Antibody Fv variants against a DUF2255 family protein

The target is a DUF2255 family protein from Agromyces.

Target sequence: MATDDDLTEFLRVTDVVRIVTTTRDGRTIATPIWAVDVDGASFIRSEYGHDAKWFRRATRNPGVGFETPAGIRAVELQVIDGADPLEAAVDEALRAKYGHRRASLAAMLTPLAHGTTQRVVPLGRPL

Starting Fv, with each chain numbered sequentially: VH: QVQLVQSGAEVKKPGSSVKVSCKASGYSFLRSAIEWVRQAPGQGLEWMGIIFPADGFTDYNQRFKGRVTITADESTSTAYMELSSLRSEDTAVYYCARHSVIRGVVDVLWGQGTLVTVSS VL: DIVMTQTPLSLSVTPGQPASISCRSSQSLENSYSKKAFHWYLQKPGQSPQLLIYEVSNRYSGVPDRFSGSGSGTDFTLKISRVEAEDVGVYYCMQIFKGPATFGQGTKLEIK

Modelled complex:
Amino acid sequence: MATDDDLTEFLRVTDVVRIVTTTRDGRTIATPIWAVDVDGASFIRSEYGHDAKWFRRATRNPGVGFETPAGIRAVELQVIDGADPLEAAVDEALRAKYGHRRASLAAMLTPLAHGTTQRVVPLGRPL
Amino acid sequence: QVQLVQSGAEVKKPGSSVKVSCKASGYSFLRSAIEWVRQAPGQGLEWMGIIFPADGFTDYNQRFKGRVTITADESTSTAYMELSSLRSEDTAVYYCARHSVIRGVVDVLWGQGTLVTVSS
Amino acid sequence: DIVMTQTPLSLSVTPGQPASISCRSSQSLENSYSKKAFHWYLQKPGQSPQLLIYEVSNRYSGVPDRFSGSGSGTDFTLKISRVEAEDVGVYYCMQIFKGPATFGQGTKLEIK
Repeated sequence: MATDDDLTEFLRVTDVVRIVTTTRDGRTIATPIWAVDVDGASFIRSEYGHDAKWFRRATRNPGVGFETPAGIRAVELQVIDGADPLEAAVDEALRAKYGHRRASLAAMLTPLAHGTTQRVVPLGRPL
Repeated sequence: QVQLVQSGAEVKKPGSSVKVSCKASGYSFLRSAIEWVRQAPGQGLEWMGIIFPADGFTDYNQRFKGRVTITADESTSTAYMELSSLRSEDTAVYYCARHSVIRGVVDVLWGQGTLVTVSS
Repeated sequence: DIVMTQTPLSLSVTPGQPASISCRSSQSLENSYSKKAFHWYLQKPGQSPQLLIYEVSNRYSGVPDRFSGSGSGTDFTLKISRVEAEDVGVYYCMQIFKGPATFGQGTKLEIK
């Protein structure tokens, strides 16, 4: 669990992951979300678009991470361009990992959700 | 409130086609998956396919490859299932089911079913 | 195609007594990150199917807590702790792990 590859593998194989974000008053909140792998990089998406509270916290406040068995690992989130071919690859990864959850998958495939796709960049340290 | 209403019963001759409609009202059509299942008289359930209206992705049971086409029309919140080259063994009740998440809760609604009878 | 085999095919139960329905798949319904591609449906007489238990063990909205689901791999079970008259109908298991999705043959539940 000491390397960036350990976090990336954890996000790839874990069904529901917990993103940790920070409120304005300094509290941390762990929120269950989905994560997928595309060619060794991790991606996340908000089914409620930009209005999700965790998404607003993550974009507004520093200190974003993921819960792992080895502790909370710090990350940076990078917005990807909506026209990027990676959006289609993320869609395919979502279908492959979460196809058994048809209802939630449908919400993730909308234009609203597409506008929130983020690459997860490990920072190599605890949050 | 979300409600699935299907088109009415049909009697068809072998070799013809049928197109069954499935209208949802209420919740966003684009946030849904629409699944089609049939049930022959006195028999169990058989999966036909699914559509995700947001991106138009479809997946079909290979058993029906080439005969089934599932489409969706966002402007009317209606999904369609068309089965071509009908045979007597296609006599069944055809159901649609809509899968959605509403405020974090899984919501699955079924249509009332459409009886399609194929006879000479 | 994955074959889903239900046992028993028919059940006759005295009201208030428990019932148990087994469903076995012809291959495992799990891999490294998908372990819950299995559901239960109930079709009451003259009605459309309705979702009962999703993802092995989650009760659908409005389903009484006398219904419970369990299992993994190839073996899944639906239990009713106390059968009531409204529980009559045909119970189907369903896998969506591998296309095409397939149902078990159904278990008819009747009241003695």

Every structure and binding outcome below is computed, and none has been measured.

Round 1. Once heavy-chain F57→H is adopted, the Fv is predicted to bind more tightly than the starting design. Phenylalanine at this CDR-H2 position lies against target R95, and histidine does the same. A smaller, polar ring may be a better neighbour for an arginine that also pairs with heavy-chain D55, but the contacts alone do not explain the gain. This variant becomes the working design.

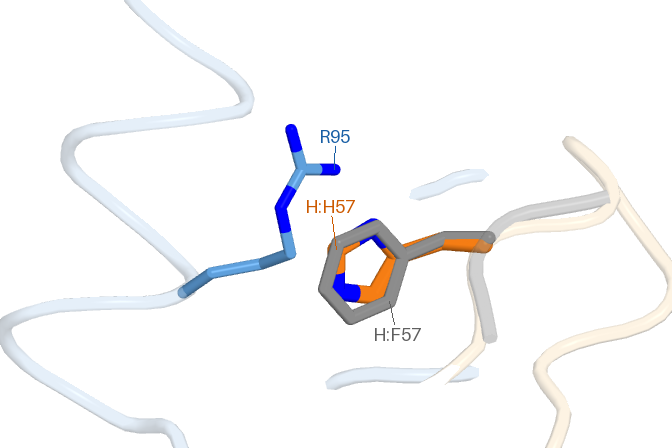
Heavy-chain F57→H beside target R95, with the old side chain in gray, the new one in orange and the target residue in blue. Dashes in these pictures mark polar contacts in a single prediction; the description keeps to bonds found in a majority of the models.

Round 2. If we introduce heavy-chain E35→D + light-chain S32→R, the prediction is looser binding. The shorter aspartate in CDR-H1 keeps the salt bridge to target R102. In CDR-L1, arginine rests against target V13, which serine only grazes. Neither change in contacts accounts for the decline, and the two effects cannot be separated. Both substitutions are dropped.

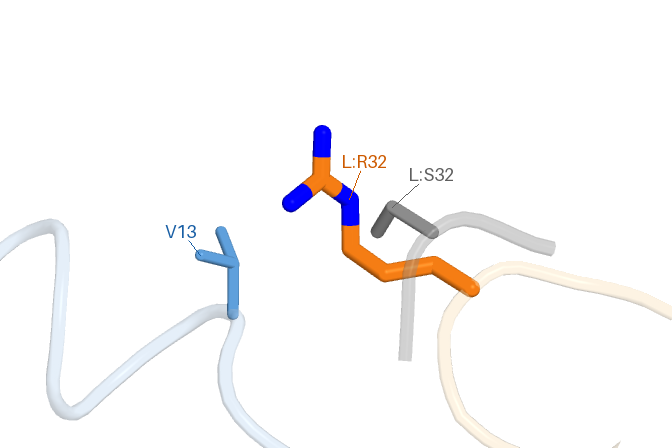
Light-chain S32→R beside target V13.

Round 3. The Fv bearing light-chain K36→S is expected to hold the target better than the working design does. Lysine at this CDR-L1 position puts a positive charge near target R101. Serine removes that charge and hydrogen-bonds to target H100. Elsewhere, heavy-chain E35 settles against target R102, and light-chain framework residue Y41 gains a hydrogen bond to the same arginine. Relief of charge repulsion is a likely reason for the gain, and the serine is carried forward.

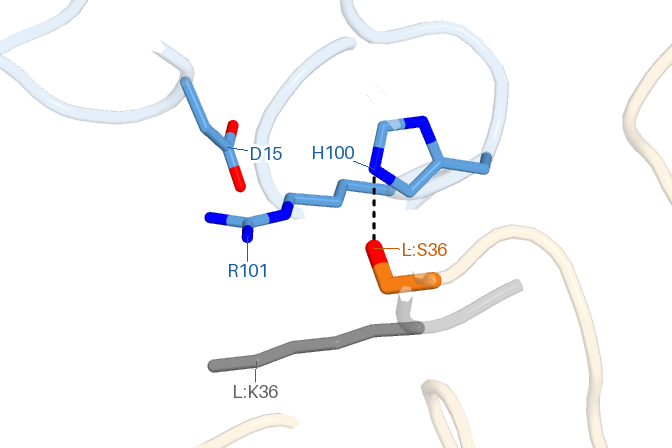
Light-chain K36→S with target D15, H100 and R101.

Round 4. Assuming the Fv acquires light-chain S34→G + S36→T, the modelled complex is less stable. Both CDR-L1 positions lose steady contact with target H100, a light touch from S34 and a hydrogen bond from S36. Light-chain K35 now meets target D15 but also approaches the like charge of target R101. Heavy-chain E35, light-chain E55 and light-chain I96 lose their close fit against target R102, R101 and H100, respectively. This suggests a shift that spreads beyond the loop, and the pair is set aside.

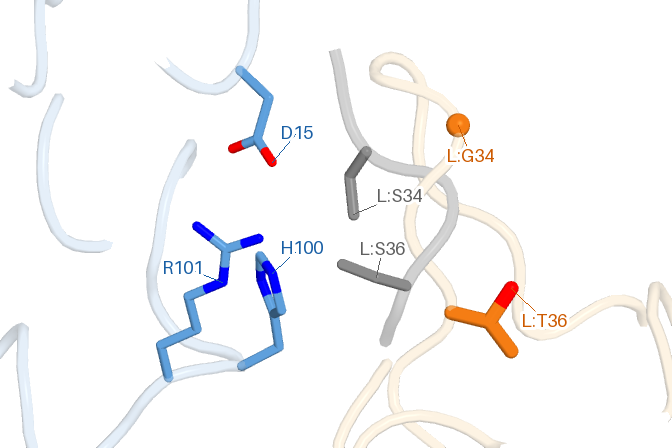
Light-chain S34→G + S36→T with target D15, H100 and R101.

Round 5. According to the structural model, heavy-chain E35→Y + light-chain I96→S greatly decreases binding. In the working design, the glutamate forms a salt bridge with target R102, while the CDR-L3 isoleucine presses against target H100 and R102. The variant cannot be placed reliably on the target, so its contacts are unknown. Removing both a countercharge and a nonpolar surface plausibly disrupts the site that holds R102, though neither substitution can be blamed alone. Neither is kept.

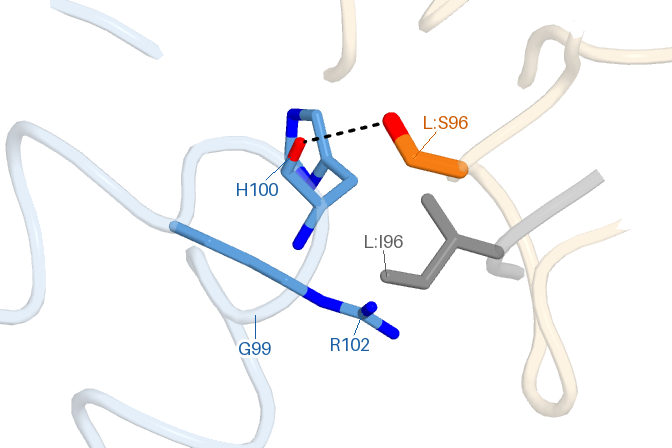
Light-chain I96→S with target G99, H100 and R102.

Round 6. Predicted binding with light-chain I96→L holds. Leucine covers target H100 and R102 just as isoleucine does, which suggests that nonpolar bulk matters more here than the position of the branch. The working design keeps isoleucine.

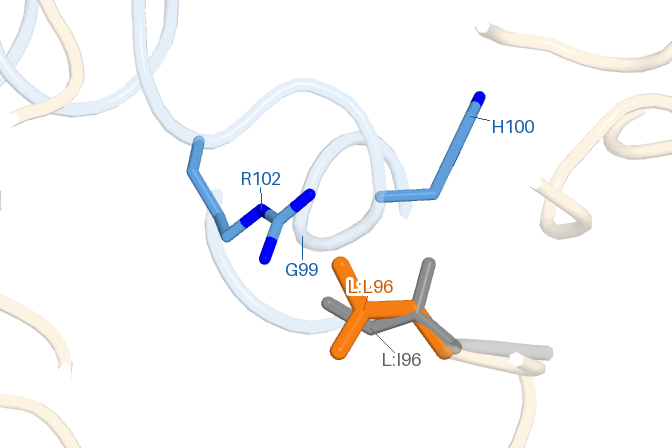
Light-chain I96→L with target G99, H100 and R102.

Round 7. Once light-chain S36→T is made on its own, the Fv is predicted to bind about as before. Threonine gives up the hydrogen bond to target H100 and only brushes target H100 and R101. That bond therefore seems dispensable, which supports removal of the lysine as the benefit in round 3. It also points to the glycine, alone or together with threonine, as the cost in round 4. Serine stays.

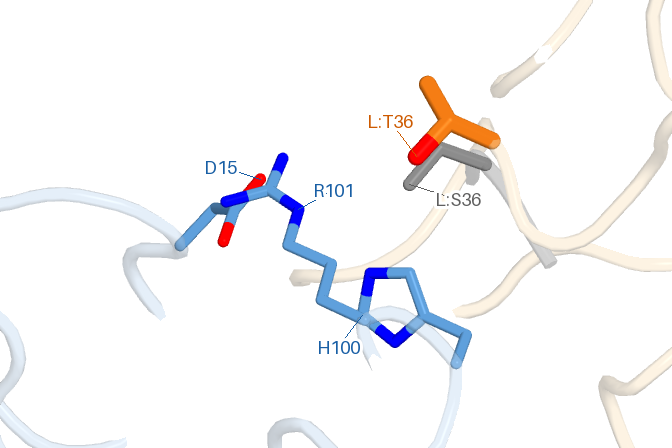
Light-chain S36→T with target D15, H100 and R101.

Round 8. If we introduce light-chain S32→T, computed binding stays about level. Threonine, with its extra methyl group, turns a glancing contact with target V13 into a closer fit. The added nonpolar contact brings no clear benefit, and the substitution is not carried forward.

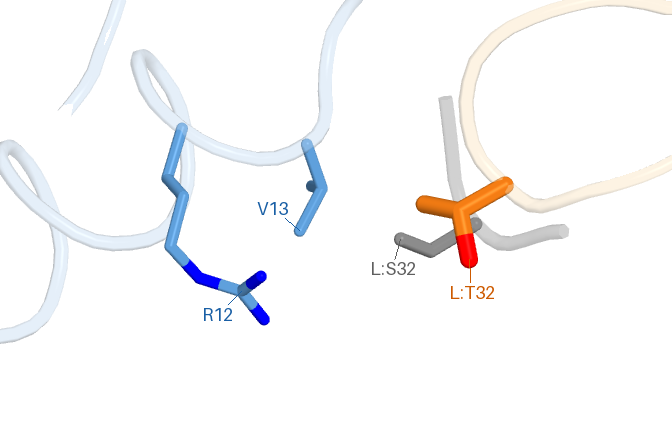
Light-chain S32→T beside target R12 and V13.

Round 9. The Fv bearing heavy-chain R31→V is predicted to hold the target less well than the working design does. This CDR-H1 arginine forms a salt bridge with target E47, hydrogen-bonds to its backbone and lies along target A107 and T110. Valine retains only the T110 contact. Its stiff, branched side chain may fit this spot too poorly to make up for what is lost. Arginine is retained.

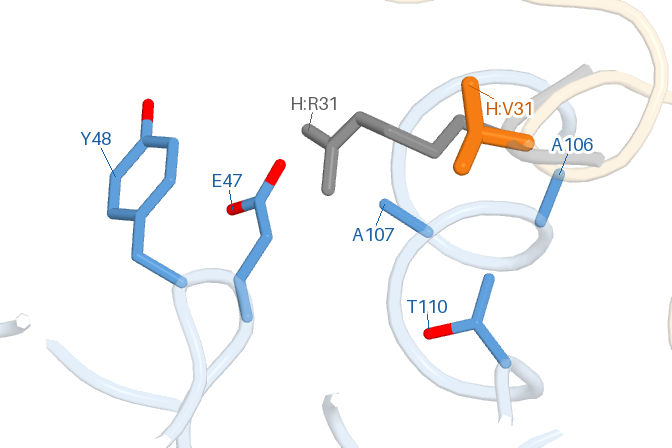
Heavy-chain R31→V with target E47, Y48, A106, A107 and T110.

Round 10. Assuming the Fv acquires light-chain H39→V, the complex is expected to be about as stable as before. The CDR-L1 histidine just reaches target H100 and R102, whereas valine makes no lasting contact. Target R102 also loses its hydrogen bond with light-chain Y41 and its snug fit against heavy-chain E35, although the salt bridge remains. The lost contacts therefore look secondary. The working design is unchanged.

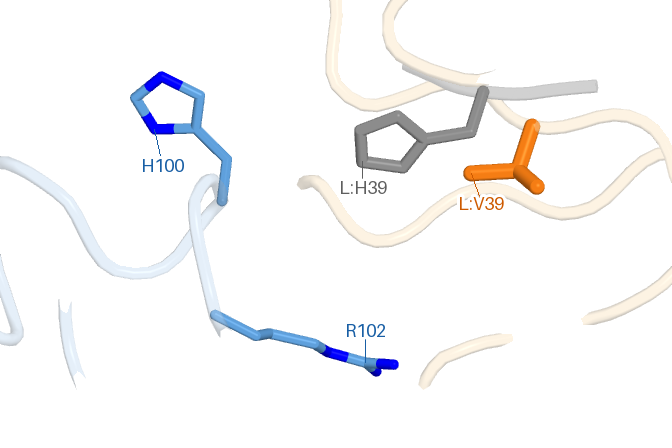
Light-chain H39→V beside target H100 and R102.

Round 11. According to the structural model, heavy-chain F52→Y + V106→L increases binding. In CDR-H2, tyrosine covers the same nonpolar helical patch as phenylalanine, formed by target L105, A106 and L109. In CDR-H3, leucine skims target A103 as valine does. Heavy-chain D55 also gains contact with target L109. The slightly larger side chains may seat the Fv better along the helix, but the gain cannot be assigned to either one. Both enter the working design.

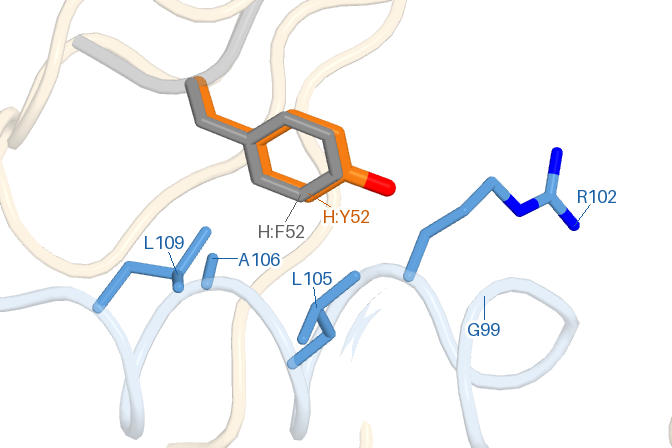
Heavy-chain F52→Y with target G99, R102, L105, A106 and L109.

Round 12. Modelled binding with heavy-chain R31→A is essentially unchanged. Alanine loses the salt bridge and backbone hydrogen bond to target E47 and sits lightly against target A103, A106, A107 and T110. Heavy-chain D55 also eases away from target L109. The bonds to E47 thus appear optional, and the cost in round 9 may lie in valine's shape, although the working design has changed between the two rounds. Arginine stays.

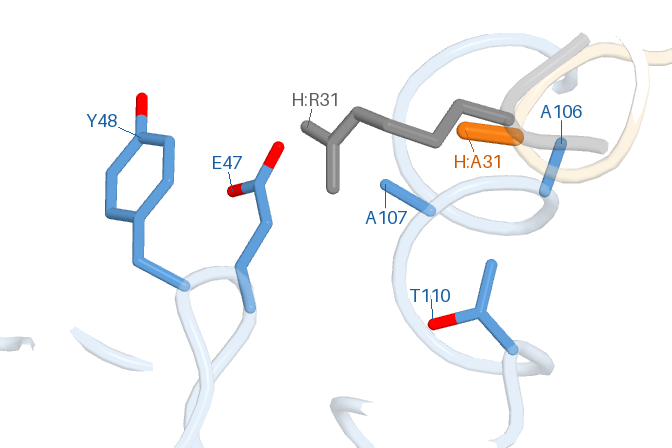
Heavy-chain R31→A with target E47, Y48, A106, A107 and T110.

Round 13. If we introduce heavy-chain S32→M + light-chain S34→D, the model gives looser binding. Methionine in CDR-H1 only grazes target A106, as serine does. Aspartate loses serine's faint contact with target H100, and heavy-chain D55 no longer rests on target L109. Both variants that replace light-chain S34 fare worse, so this serine may help shape CDR-L1, but each includes a second substitution. The pair is dropped.

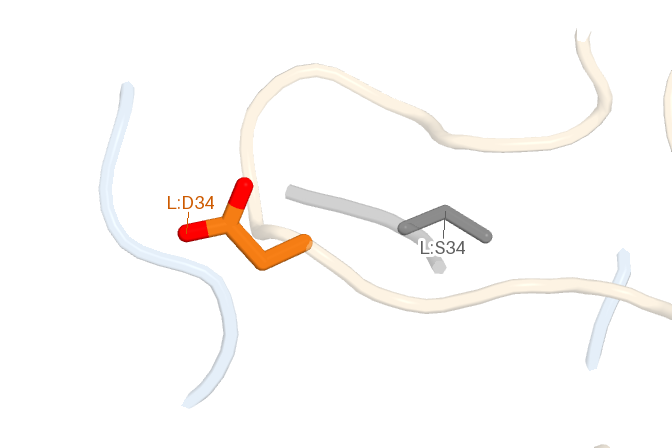
Light-chain S34→D, with the old binder laid onto the new pose and no target residue close enough to be drawn.

Round 14. Once heavy-chain D55→T is in place, the Fv is predicted to bind much as before. The CDR-H2 aspartate forms a salt bridge with target R95 and lies against target L109, but it is also near the negative charge of target D91. Threonine makes only slight contact with target D91 and L109, while heavy-chain R31 gains contact with target T110. Losing an attraction and a repulsion together may leave the balance even. Aspartate is retained.

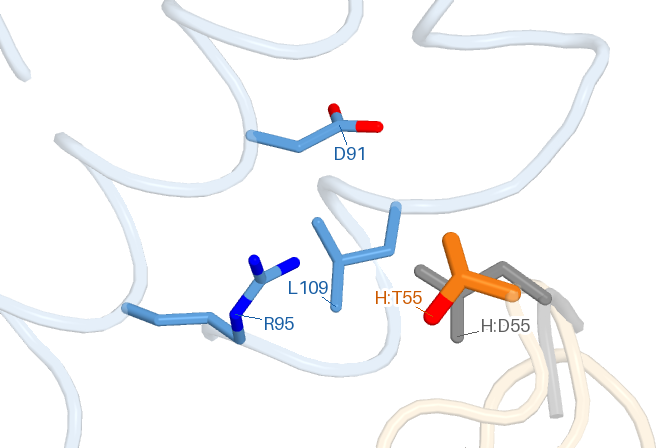
Heavy-chain D55→T with target D91, R95 and L109.

The best design of the series is the working design from round 11, which carries heavy-chain F52→Y + F57→H + V106→L and light-chain K36→S. Its predicted binding is far better than that of the starting design, and its interface is modelled with confidence.

Final Fv: VH: QVQLVQSGAEVKKPGSSVKVSCKASGYSFLRSAIEWVRQAPGQGLEWMGIIYPADGHTDYNQRFKGRVTITADESTSTAYMELSSLRSEDTAVYYCARHSVIRGVLDVLWGQGTLVTVSS VL: DIVMTQTPLSLSVTPGQPASISCRSSQSLENSYSKSAFHWYLQKPGQSPQLLIYEVSNRYSGVPDRFSGSGSGTDFTLKISRVEAEDVGVYYCMQIFKGPATFGQGTKLEIK

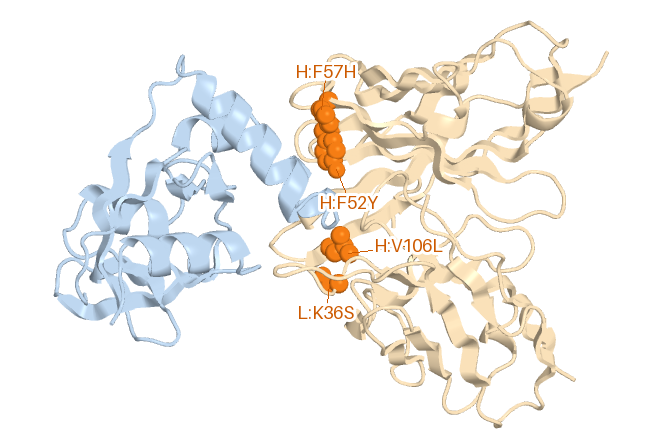
The whole final complex, with the target in pale blue, the binder in pale orange and the side chains that differ from the start as orange spheres.

The predictions favor a binder built around target H100, R101 and R102 and the helix that runs on to L109. Acidic side chains meet the arginines, with heavy-chain E35 pairing with target R102 and light-chain E55 with target R101. Heavy-chain A33, I50 and H99 surround R102, together with an aliphatic residue at light-chain 96, where isoleucine and leucine serve about equally. Light-chain 36 does better with a small neutral residue, serine or threonine, than with lysine.

Along the helix, the favored design has an aromatic ring at heavy-chain 52 over target L105, A106 and L109, with tyrosine tested only alongside leucine at heavy-chain 106. Histidine is preferred to phenylalanine at heavy-chain 57, against target R95. Heavy-chain A54 and V101 and light-chain Y33 and A37 add further packing, though they are never varied. The salt bridges from heavy-chain R31 and D55 appear replaceable.

The predictions argue against a positive charge at light-chain 36, valine at heavy-chain 31 and, more tentatively, replacing light-chain S34. Above all, they disfavor giving up the acid at heavy-chain 35 together with the nonpolar side chain at light-chain 96.